# A minibinder against a fungal nicotinamidase

The target was a nicotinamidase from Exobasidiomycetes, possibly just one domain of the protein. Its site combined helices and loops, with aromatic side chains lying among basic ones.

Target sequence: MAIGLLLIDIQYDFIDGSLAVKDAQTILPTVYKLVEKHPFDLIVLSQDWHPPTHISFASTHKKTPFTTFDHVHPLQPAQPIKQELWPDHCVQGTRGAAIESGLAERLESISPGSLKTASSSEDPQEKQTNRKVVLVRKGTQQDADGYSAFSLNGYLGFTDLPRILHSWTKESEDERIDTLILCGLATDYCCLRTAIDARKFGFRTIVVEDGVRGVGDDTVSAAWKEMERWGCERVKTAEEAWQTATQKK

Starting 94-residue binder: MTDLEYQFLFRIIDELDGLKPKEFKKKYKEIKKEEEKKEPDVDYDELSSYVKVFYETPNGGLTGFNVYFKAKTSKEAKKKLFDALDKLDEKDLQ

Structure prediction before any mutation:
């Protein structure tokens, strides 16, 4: 039994930038404890990494942020997809897209060089990815949006995350990741969609209350109900999360 | 595994997920019939499915069952997926 830690979109635009989540910084002590105090077999970070004119930006459409519009996707032309519009955020190469520095420093100490850009993962000479810390970028395609760390909205495409988790094994052992602990931003968007996908991909999924913060009170309340409906386990603290994950269910 | 391989699985699974047993059974029969008409067999490097499909319990929660297989073609993957779903239909959706 191997345990992974998913750290969802812990980036400056969601902490104090253009899409700041209320009290987002209060997740950091819990996230730091998980990273520092527990021997996870794999730590995966998701990173929103948008091109400057991404389809999710209100500015791209000359519309007001925090609105929606129907979008005809090339793969589903007969059925419009609802596109939510946000302020410009997590633009590639900006501070807003950077992983929070306290987290980044801790992860660099654990696994130097693991927070490299997507270009280093395309280097043929670095095909082996048995690193303890892995970075998964999402939202990189101009015309496609995805809240989940696993997939584009509507399952129109997938990140590397399903393959990374499925192909992971310990050295010389046939042990697989079967349990995920999830923290990050935002409870009611990327965390929610990732948690549900984690269940659909067959993982026991533990979501840490003190490790997530969300956009709206009603949407956060609904997100917890939905995650629990899909069989996600709700715990309060980093310590409870680790104790729960190490117990067979 | 490529986007195409996961798109195949989730195109089918997403329509079934969360349905009540009777609706699940009905929708599965419709999907199975529709998929029999699709033609091009697509080669995969190797599709390794480890996913859960969910249906609603009487108490309003969801019960998941594992769908695990390996396949090298879309025809093989479709057969294995349907074989797994047929077992669920015989036991759990009665």

The binder's first helix lay against the target's Tyr155, Phe158 and Phe201, while its first two strands reached Lys200, Arg229 and Trp230. Swaps always refer to the binder, and residues numbered above 94 belong to the target. All structures and binding changes were computational predictions, not observations. Each candidate was made from the parent, the best design up to that point.

## The strand edge and the first helix

The first candidate combined p.Thr2Met, p.Ser49Ala, p.Lys52Asn and p.Gly64Phe. Of the old residues, only Lys52 had steady contacts: it paired backbones with Lys200 and rested on Gly202, but sat near the like-charged Arg199. The variant showed better predicted binding and became the parent. Asn52 kept the pairing and hydrogen-bonded to the Arg199 backbone, Met2 lay against Leu152 and Gly157, and the binder's Tyr6 and Tyr50 engaged His166. Ala49 and Phe64 only grazed the target. Trading repulsion for a hydrogen bond plausibly helped, though no swap was isolated.

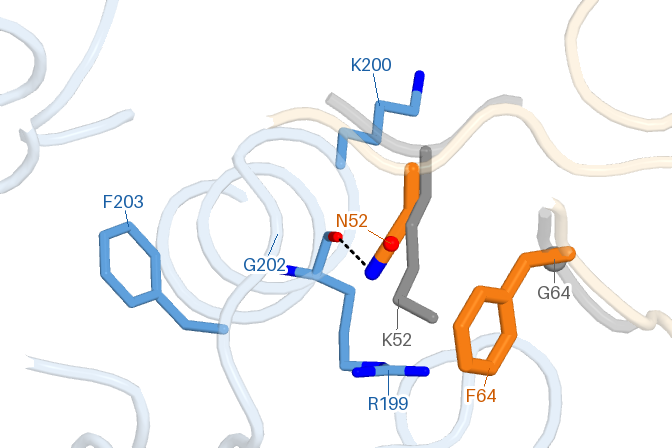
Swaps p.Lys52Asn and p.Gly64Phe near Arg199, Lys200 and Gly202, with old side chains gray, new ones orange and target residues blue. Each close-up shows one of several predicted models, with close polar atoms joined by dashes; the description keeps to bonds found in a majority of the models.

Next came p.Met2Trp, p.Tyr6His, p.Asp14Leu and p.Leu62Val. Met2 had touched Leu152 and Gly157, and Tyr6 had nestled among Phe158, Pro162, Arg163, His166 and Phe201. Asp14 had met Tyr155 and Lys200, and Leu62 had covered Arg229 and Trp230. The prediction classed this mutant as strongly affinity-reducing. No reliable pose emerged, but smaller side chains at 6 and 62 may have loosened both patches.

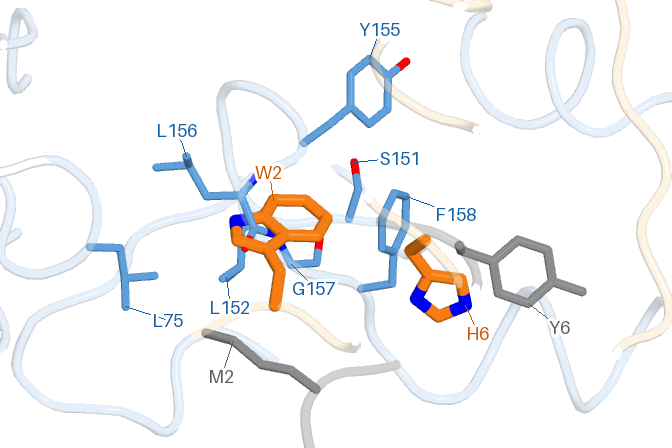
Swaps p.Tyr6His and p.Met2Trp, overlaid on the earlier pose near Leu152, Gly157 and Phe158.

The swaps p.Asp14Phe, p.Val51Glu, p.Gly61Trp and p.Lys70Asp replaced a salt-bridge partner of Lys200, a valine brushing Lys200 through Gly202, a glycine brushing Arg229 and a lysine without steady contacts. Versus the parent, this was predicted to be much the weaker binder. It could not be placed with confidence; added bulk at 14 and 61, or a charge beside Phe201, might have been responsible.

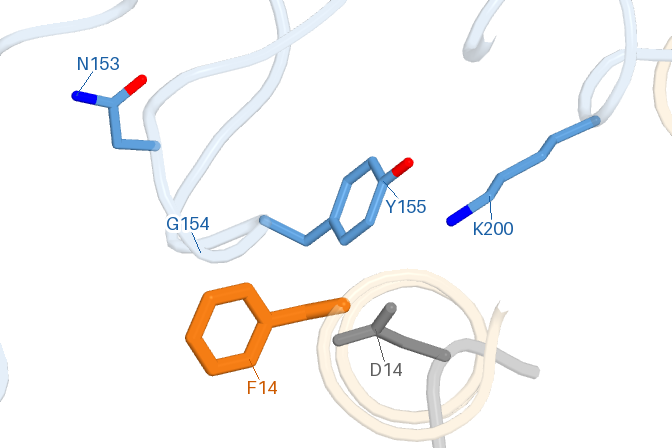
Swap p.Asp14Phe, overlaid on the earlier pose near Tyr155 and Lys200.

Another candidate carried p.Tyr6Thr, p.Tyr50Trp, p.Glu56Asp and p.Leu62Phe. Both tyrosines had engaged His166, with Tyr50 also against Arg176, while Glu56 had formed a salt bridge to Arg229, where Leu62 also rested. The variant showed far poorer computed binding. Its placement was uncertain, perhaps because several anchoring points changed at once.

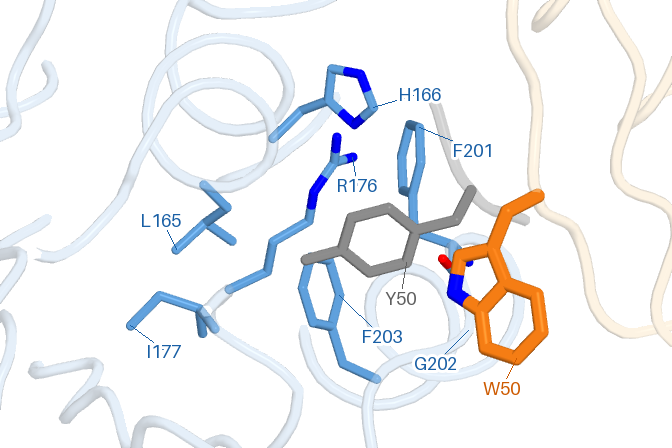
Swap p.Tyr50Trp near His166, Arg176 and Gly202.

The set p.Met1Leu, p.Met2Ile, p.Asp17Val and p.Phe54Asp followed. The methionines had touched Gln141 and Leu152, respectively. Asp17 had formed a salt bridge with Lys200, and Phe54 had lain across Arg199, Lys200 and Trp230. The modelled effect was strongly affinity-reducing, with no dependable pose. Valine cannot pair charges, and aspartate was probably a poor substitute for a ring against tryptophan and the aliphatic stems of basic residues.

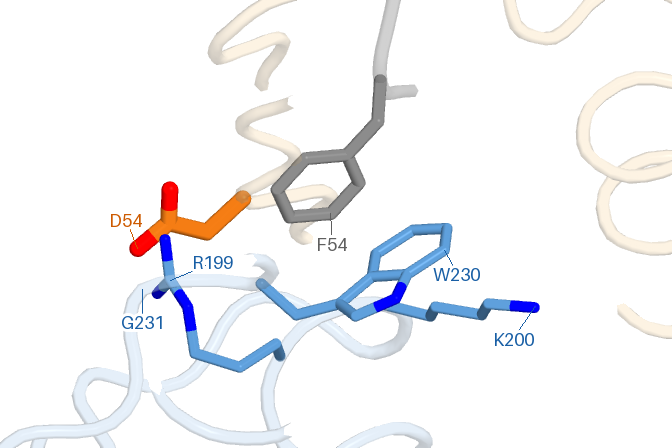
Swap p.Phe54Asp, overlaid on the earlier pose near Arg199, Lys200 and Trp230.

The pair p.Met2Ser and p.Asn52Ala changed the side chains that met Leu152 and the Arg199 backbone. Against the parent, this was expected to be the weaker binder. Ser2 only skimmed the surface, Ala52 kept just the backbone pairing with Lys200, and Tyr6 lost its packing against His166. The missing hydrogen bond, the reduced packing or both could have mattered.

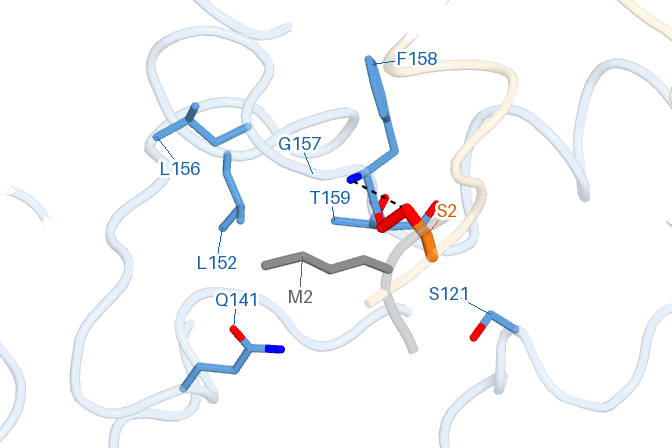
Swap p.Met2Ser near Leu152, Gly157 and Phe158.

## The flanks at Arg229 and Arg176

With p.Glu56Asp and p.Leu62Ala, the side chains that paired with Arg229 and covered Trp230 were shortened. The variant showed much poorer predicted binding. Neither new residue held a contact, and the binder shifted, drawing Tyr6 off Pro162 and His166 while its Arg11 found the target's Gln76. Reach seemed important here, since aspartate kept the charge but not the salt bridge.

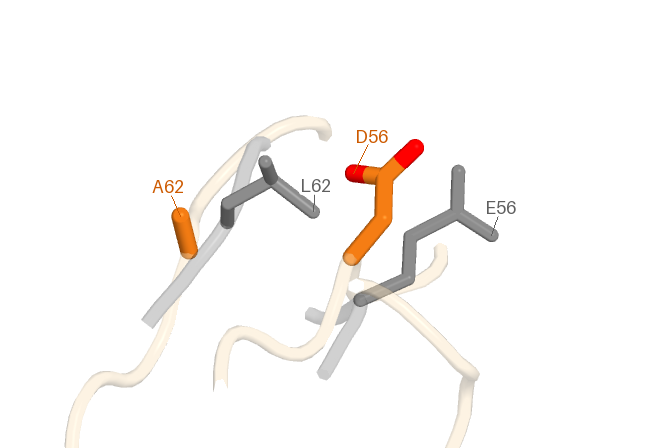
Swaps p.Leu62Ala and p.Glu56Asp, with the old binder overlaid on the new pose and no target residue near enough to draw.

The next candidate joined p.Tyr6Lys, p.Tyr50Arg, p.Phe54Pro and p.Lys70Asp. The tyrosines had contacted His166 and Phe54 had covered Arg199, Lys200 and Trp230, whereas Lys70 had no steady partner. It was classed as sharply reducing predicted affinity. In a shifted pose, Lys6 and Arg50 both missed His166, and Pro54 retained only Trp230. Positive charges probably suited this basic surface badly, and proline may have distorted the strand.

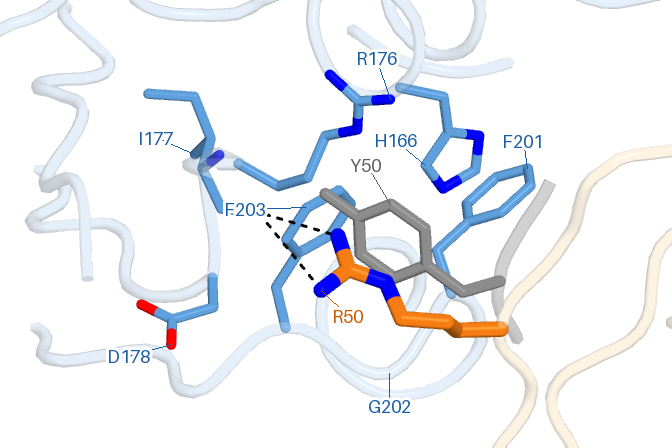
Swap p.Tyr50Arg near His166, Arg176 and Gly202.

The swaps p.Tyr44Phe and p.Ser48Asp altered a loop residue without steady contacts and a strand residue grazing His166. Versus the parent, this was predicted to be the stronger binder, and both were carried forward. Asp48 gained a salt bridge and a backbone hydrogen bond to Arg176, and Ala49 settled against His166. Phe44 remained unengaged, making the new charge pair the likelier explanation.

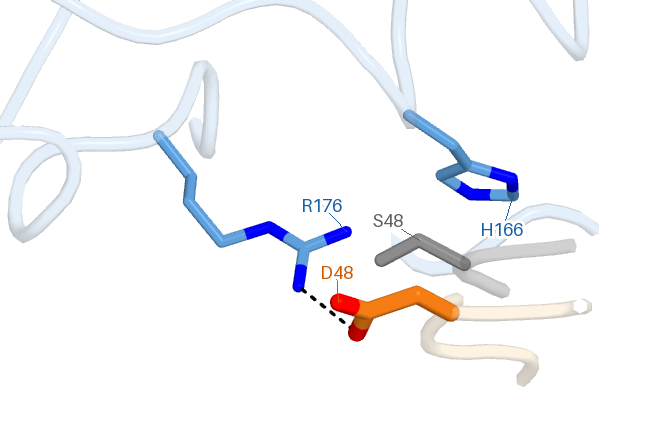
Swap p.Ser48Asp near His166 and Arg176.

Then came p.Asp45Lys, p.Glu46Leu, p.Leu62Tyr and p.Asn66Arg. Asp45 had brushed Pro124 and Asn66 had brushed Gly202; Glu46 had been free, and Leu62 had sat on Arg229 and Trp230. The variant showed far poorer modelled binding. Arg66 hydrogen-bonded to the Gly202 backbone, but the pose moved, Tyr62 held no contact and the binder's Asp3 lost its salt bridge to Arg163. Tyrosine may have fitted poorly, and the added positive charge may have been repelled.

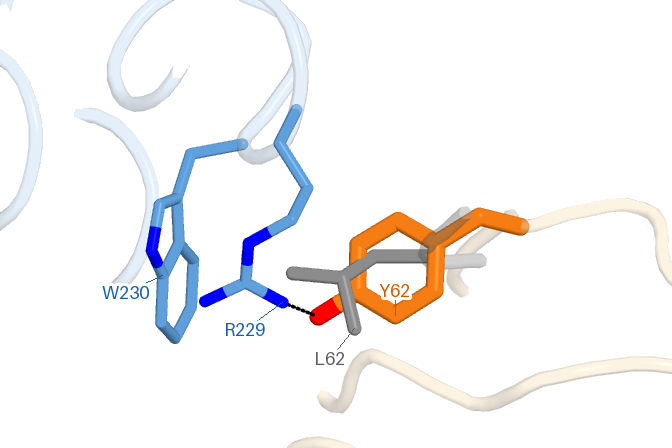
Swap p.Leu62Tyr near Arg229 and Trp230.

The combination p.Glu46Ala, p.Tyr50Phe, p.Leu62Val and p.Tyr68Leu changed that same glutamate and leucine, plus Tyr50, which leaned on Arg176, and Tyr68, which just reached it. The computed classification was strongly affinity-reducing. Without a trustworthy pose the cause stayed unclear, although replacing Leu62 had again accompanied a large loss.

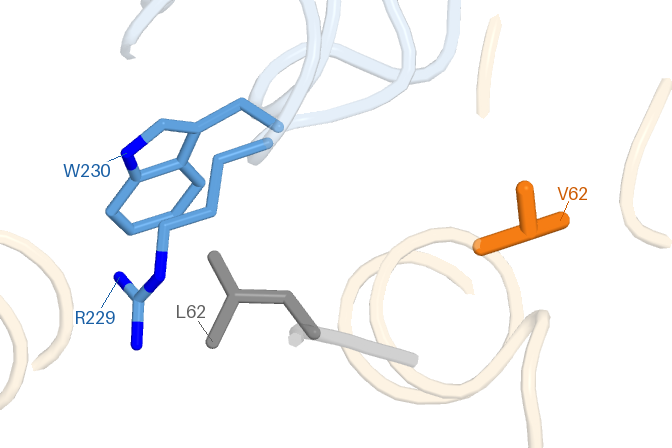
Swap p.Leu62Val, overlaid on the earlier pose near Arg229 and Trp230.

## The backbone from Arg199 to Gly202

A further candidate carried p.Met2Glu, p.Asp14Val, p.Asn52Thr and p.Asn66Leu. In this parent Met2 had no steady contact and Asn66 only grazed Gly202, while Asp14 met Tyr155 and Lys200, and Asn52 bonded to the Arg199 and Lys200 backbones. It was predicted to bind far more weakly than the parent. No pose was convincing, so disruption of the contacts at 14 and 52 was only a possible cause.

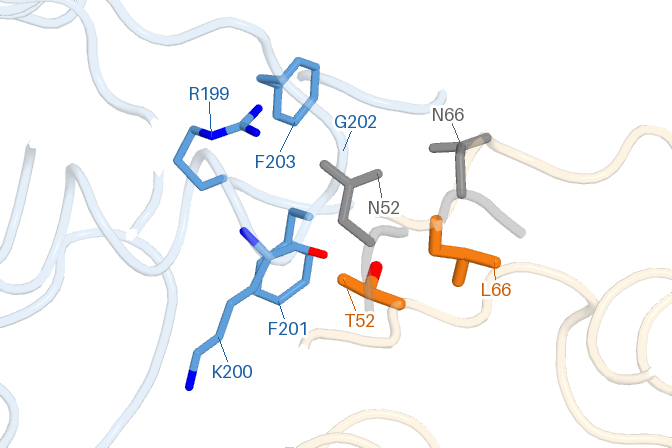
Swaps p.Asn52Thr and p.Asn66Leu, overlaid on the earlier pose near Arg199, Lys200 and Gly202.

The swaps p.Gln7Val, p.Asp48Thr, p.Asn52Tyr and p.Tyr68Arg replaced residues touching Phe158, Arg176, the Arg199 backbone and, faintly, Arg176 again. The variant showed essentially unchanged predicted binding, and the parent stayed. Val7 still met Phe158, Thr48 engaged His166, and Arg68 held nothing. Tyr52 lay on Arg199, kept the Lys200 pairing and hydrogen-bonded to the Gly202 backbone. The new contacts apparently offset those lost.

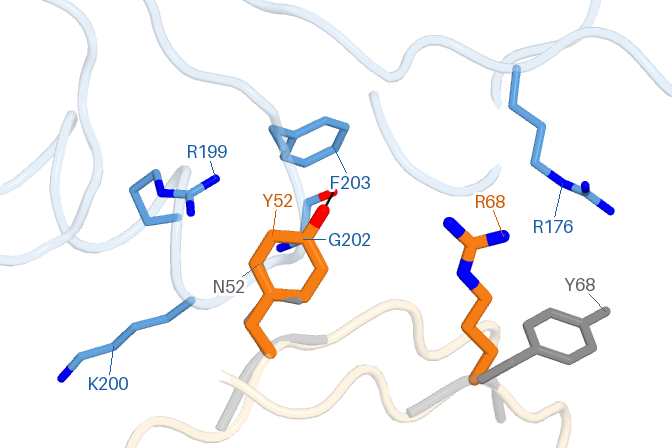
Swaps p.Asn52Tyr and p.Tyr68Arg near Arg176, Arg199 and Gly202.

Next, p.Met2Ser changed an unengaged residue, while p.Asp48Ser, p.Asn52Lys and p.Phe64Gly restored starting residues at positions facing Arg176 and Arg199. This mutant was predicted to be affinity-reducing. The Arg176 salt bridge and Arg199 hydrogen bond disappeared, and Tyr6 lost packing against Arg163 and His166. That supported a role for the polar contacts at 48 and 52, without separating them.

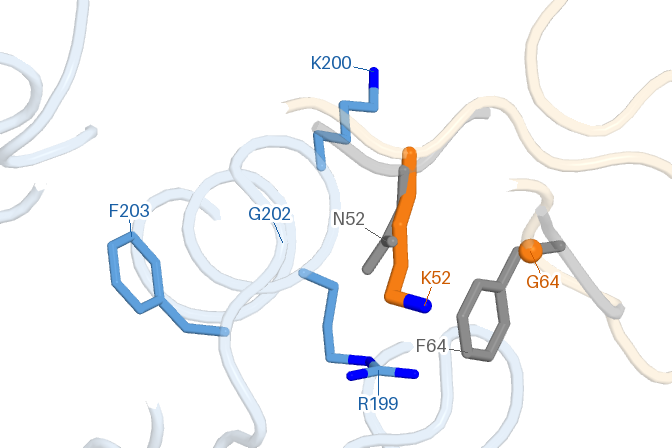
Swaps p.Asn52Lys and p.Phe64Gly near Arg199, Lys200 and Gly202.

## The Phe158 loop

The candidate with p.Asp3Asn, p.Pro40Glu, p.Thr63Asp and p.Phe65Val changed only one steadily contacting residue, Asp3, which had rested on Phe158 and paired with Arg163. Versus the parent, it was expected to be the stronger binder, and it was kept. Asn3 stayed on Phe158 and exchanged the salt bridge for a hydrogen bond to that residue's backbone. The other new residues made no steady contacts, while the Asp14 salt bridge to Lys200 and the Tyr50 bond to His166 were lost. The contacts alone therefore did not fully explain the gain.

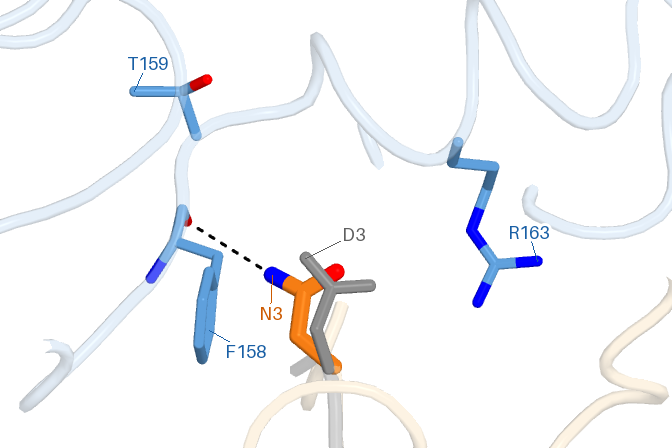
Swap p.Asp3Asn near Phe158, Thr159 and Arg163.

## The whole interface

That candidate was the best overall, with far better predicted binding than the start. It carried p.Thr2Met, p.Asp3Asn, p.Pro40Glu, p.Tyr44Phe, p.Ser48Asp, p.Ser49Ala, p.Lys52Asn, p.Thr63Asp, p.Gly64Phe and p.Phe65Val.

Final sequence: MMNLEYQFLFRIIDELDGLKPKEFKKKYKEIKKEEEKKEEDVDFDELDAYVNVFYETPNGGLDFVNVYFKAKTSKEAKKKLFDALDKLDEKDLQ

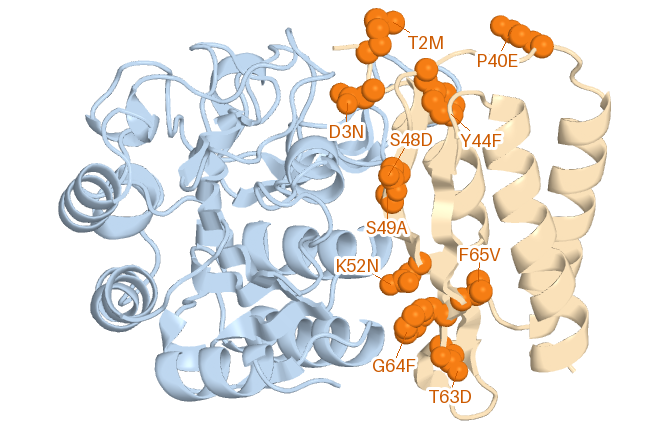
The final complex, with the target pale blue, the binder pale orange and side chains differing from the start as orange spheres.

Because swaps always came in groups, preferences at single positions remained inferences. The predictions favored a binder with hydrophobic anchors: Tyr6 among Phe158, Pro162 and His166, the never-varied Phe10 against Tyr155 and Phe201, and Phe54 and Leu62 on Trp230. Around these they favored acids that reached the target's basic residues, with Asp17 at Lys200, Glu56 at Arg229 and Asp48 at Arg176, although Thr48 was tolerated in one combination. They also favored neutral side chains that hydrogen-bonded to the target's backbone, namely asparagine at 3 and asparagine or tyrosine at 52. They disfavored candidates that resized Leu62, shortened Glu56, replaced Tyr6, Tyr50 or Phe54, made Asp14 or Asp17 hydrophobic, or placed positive charge at 6, 50 or 52, facing an already basic site.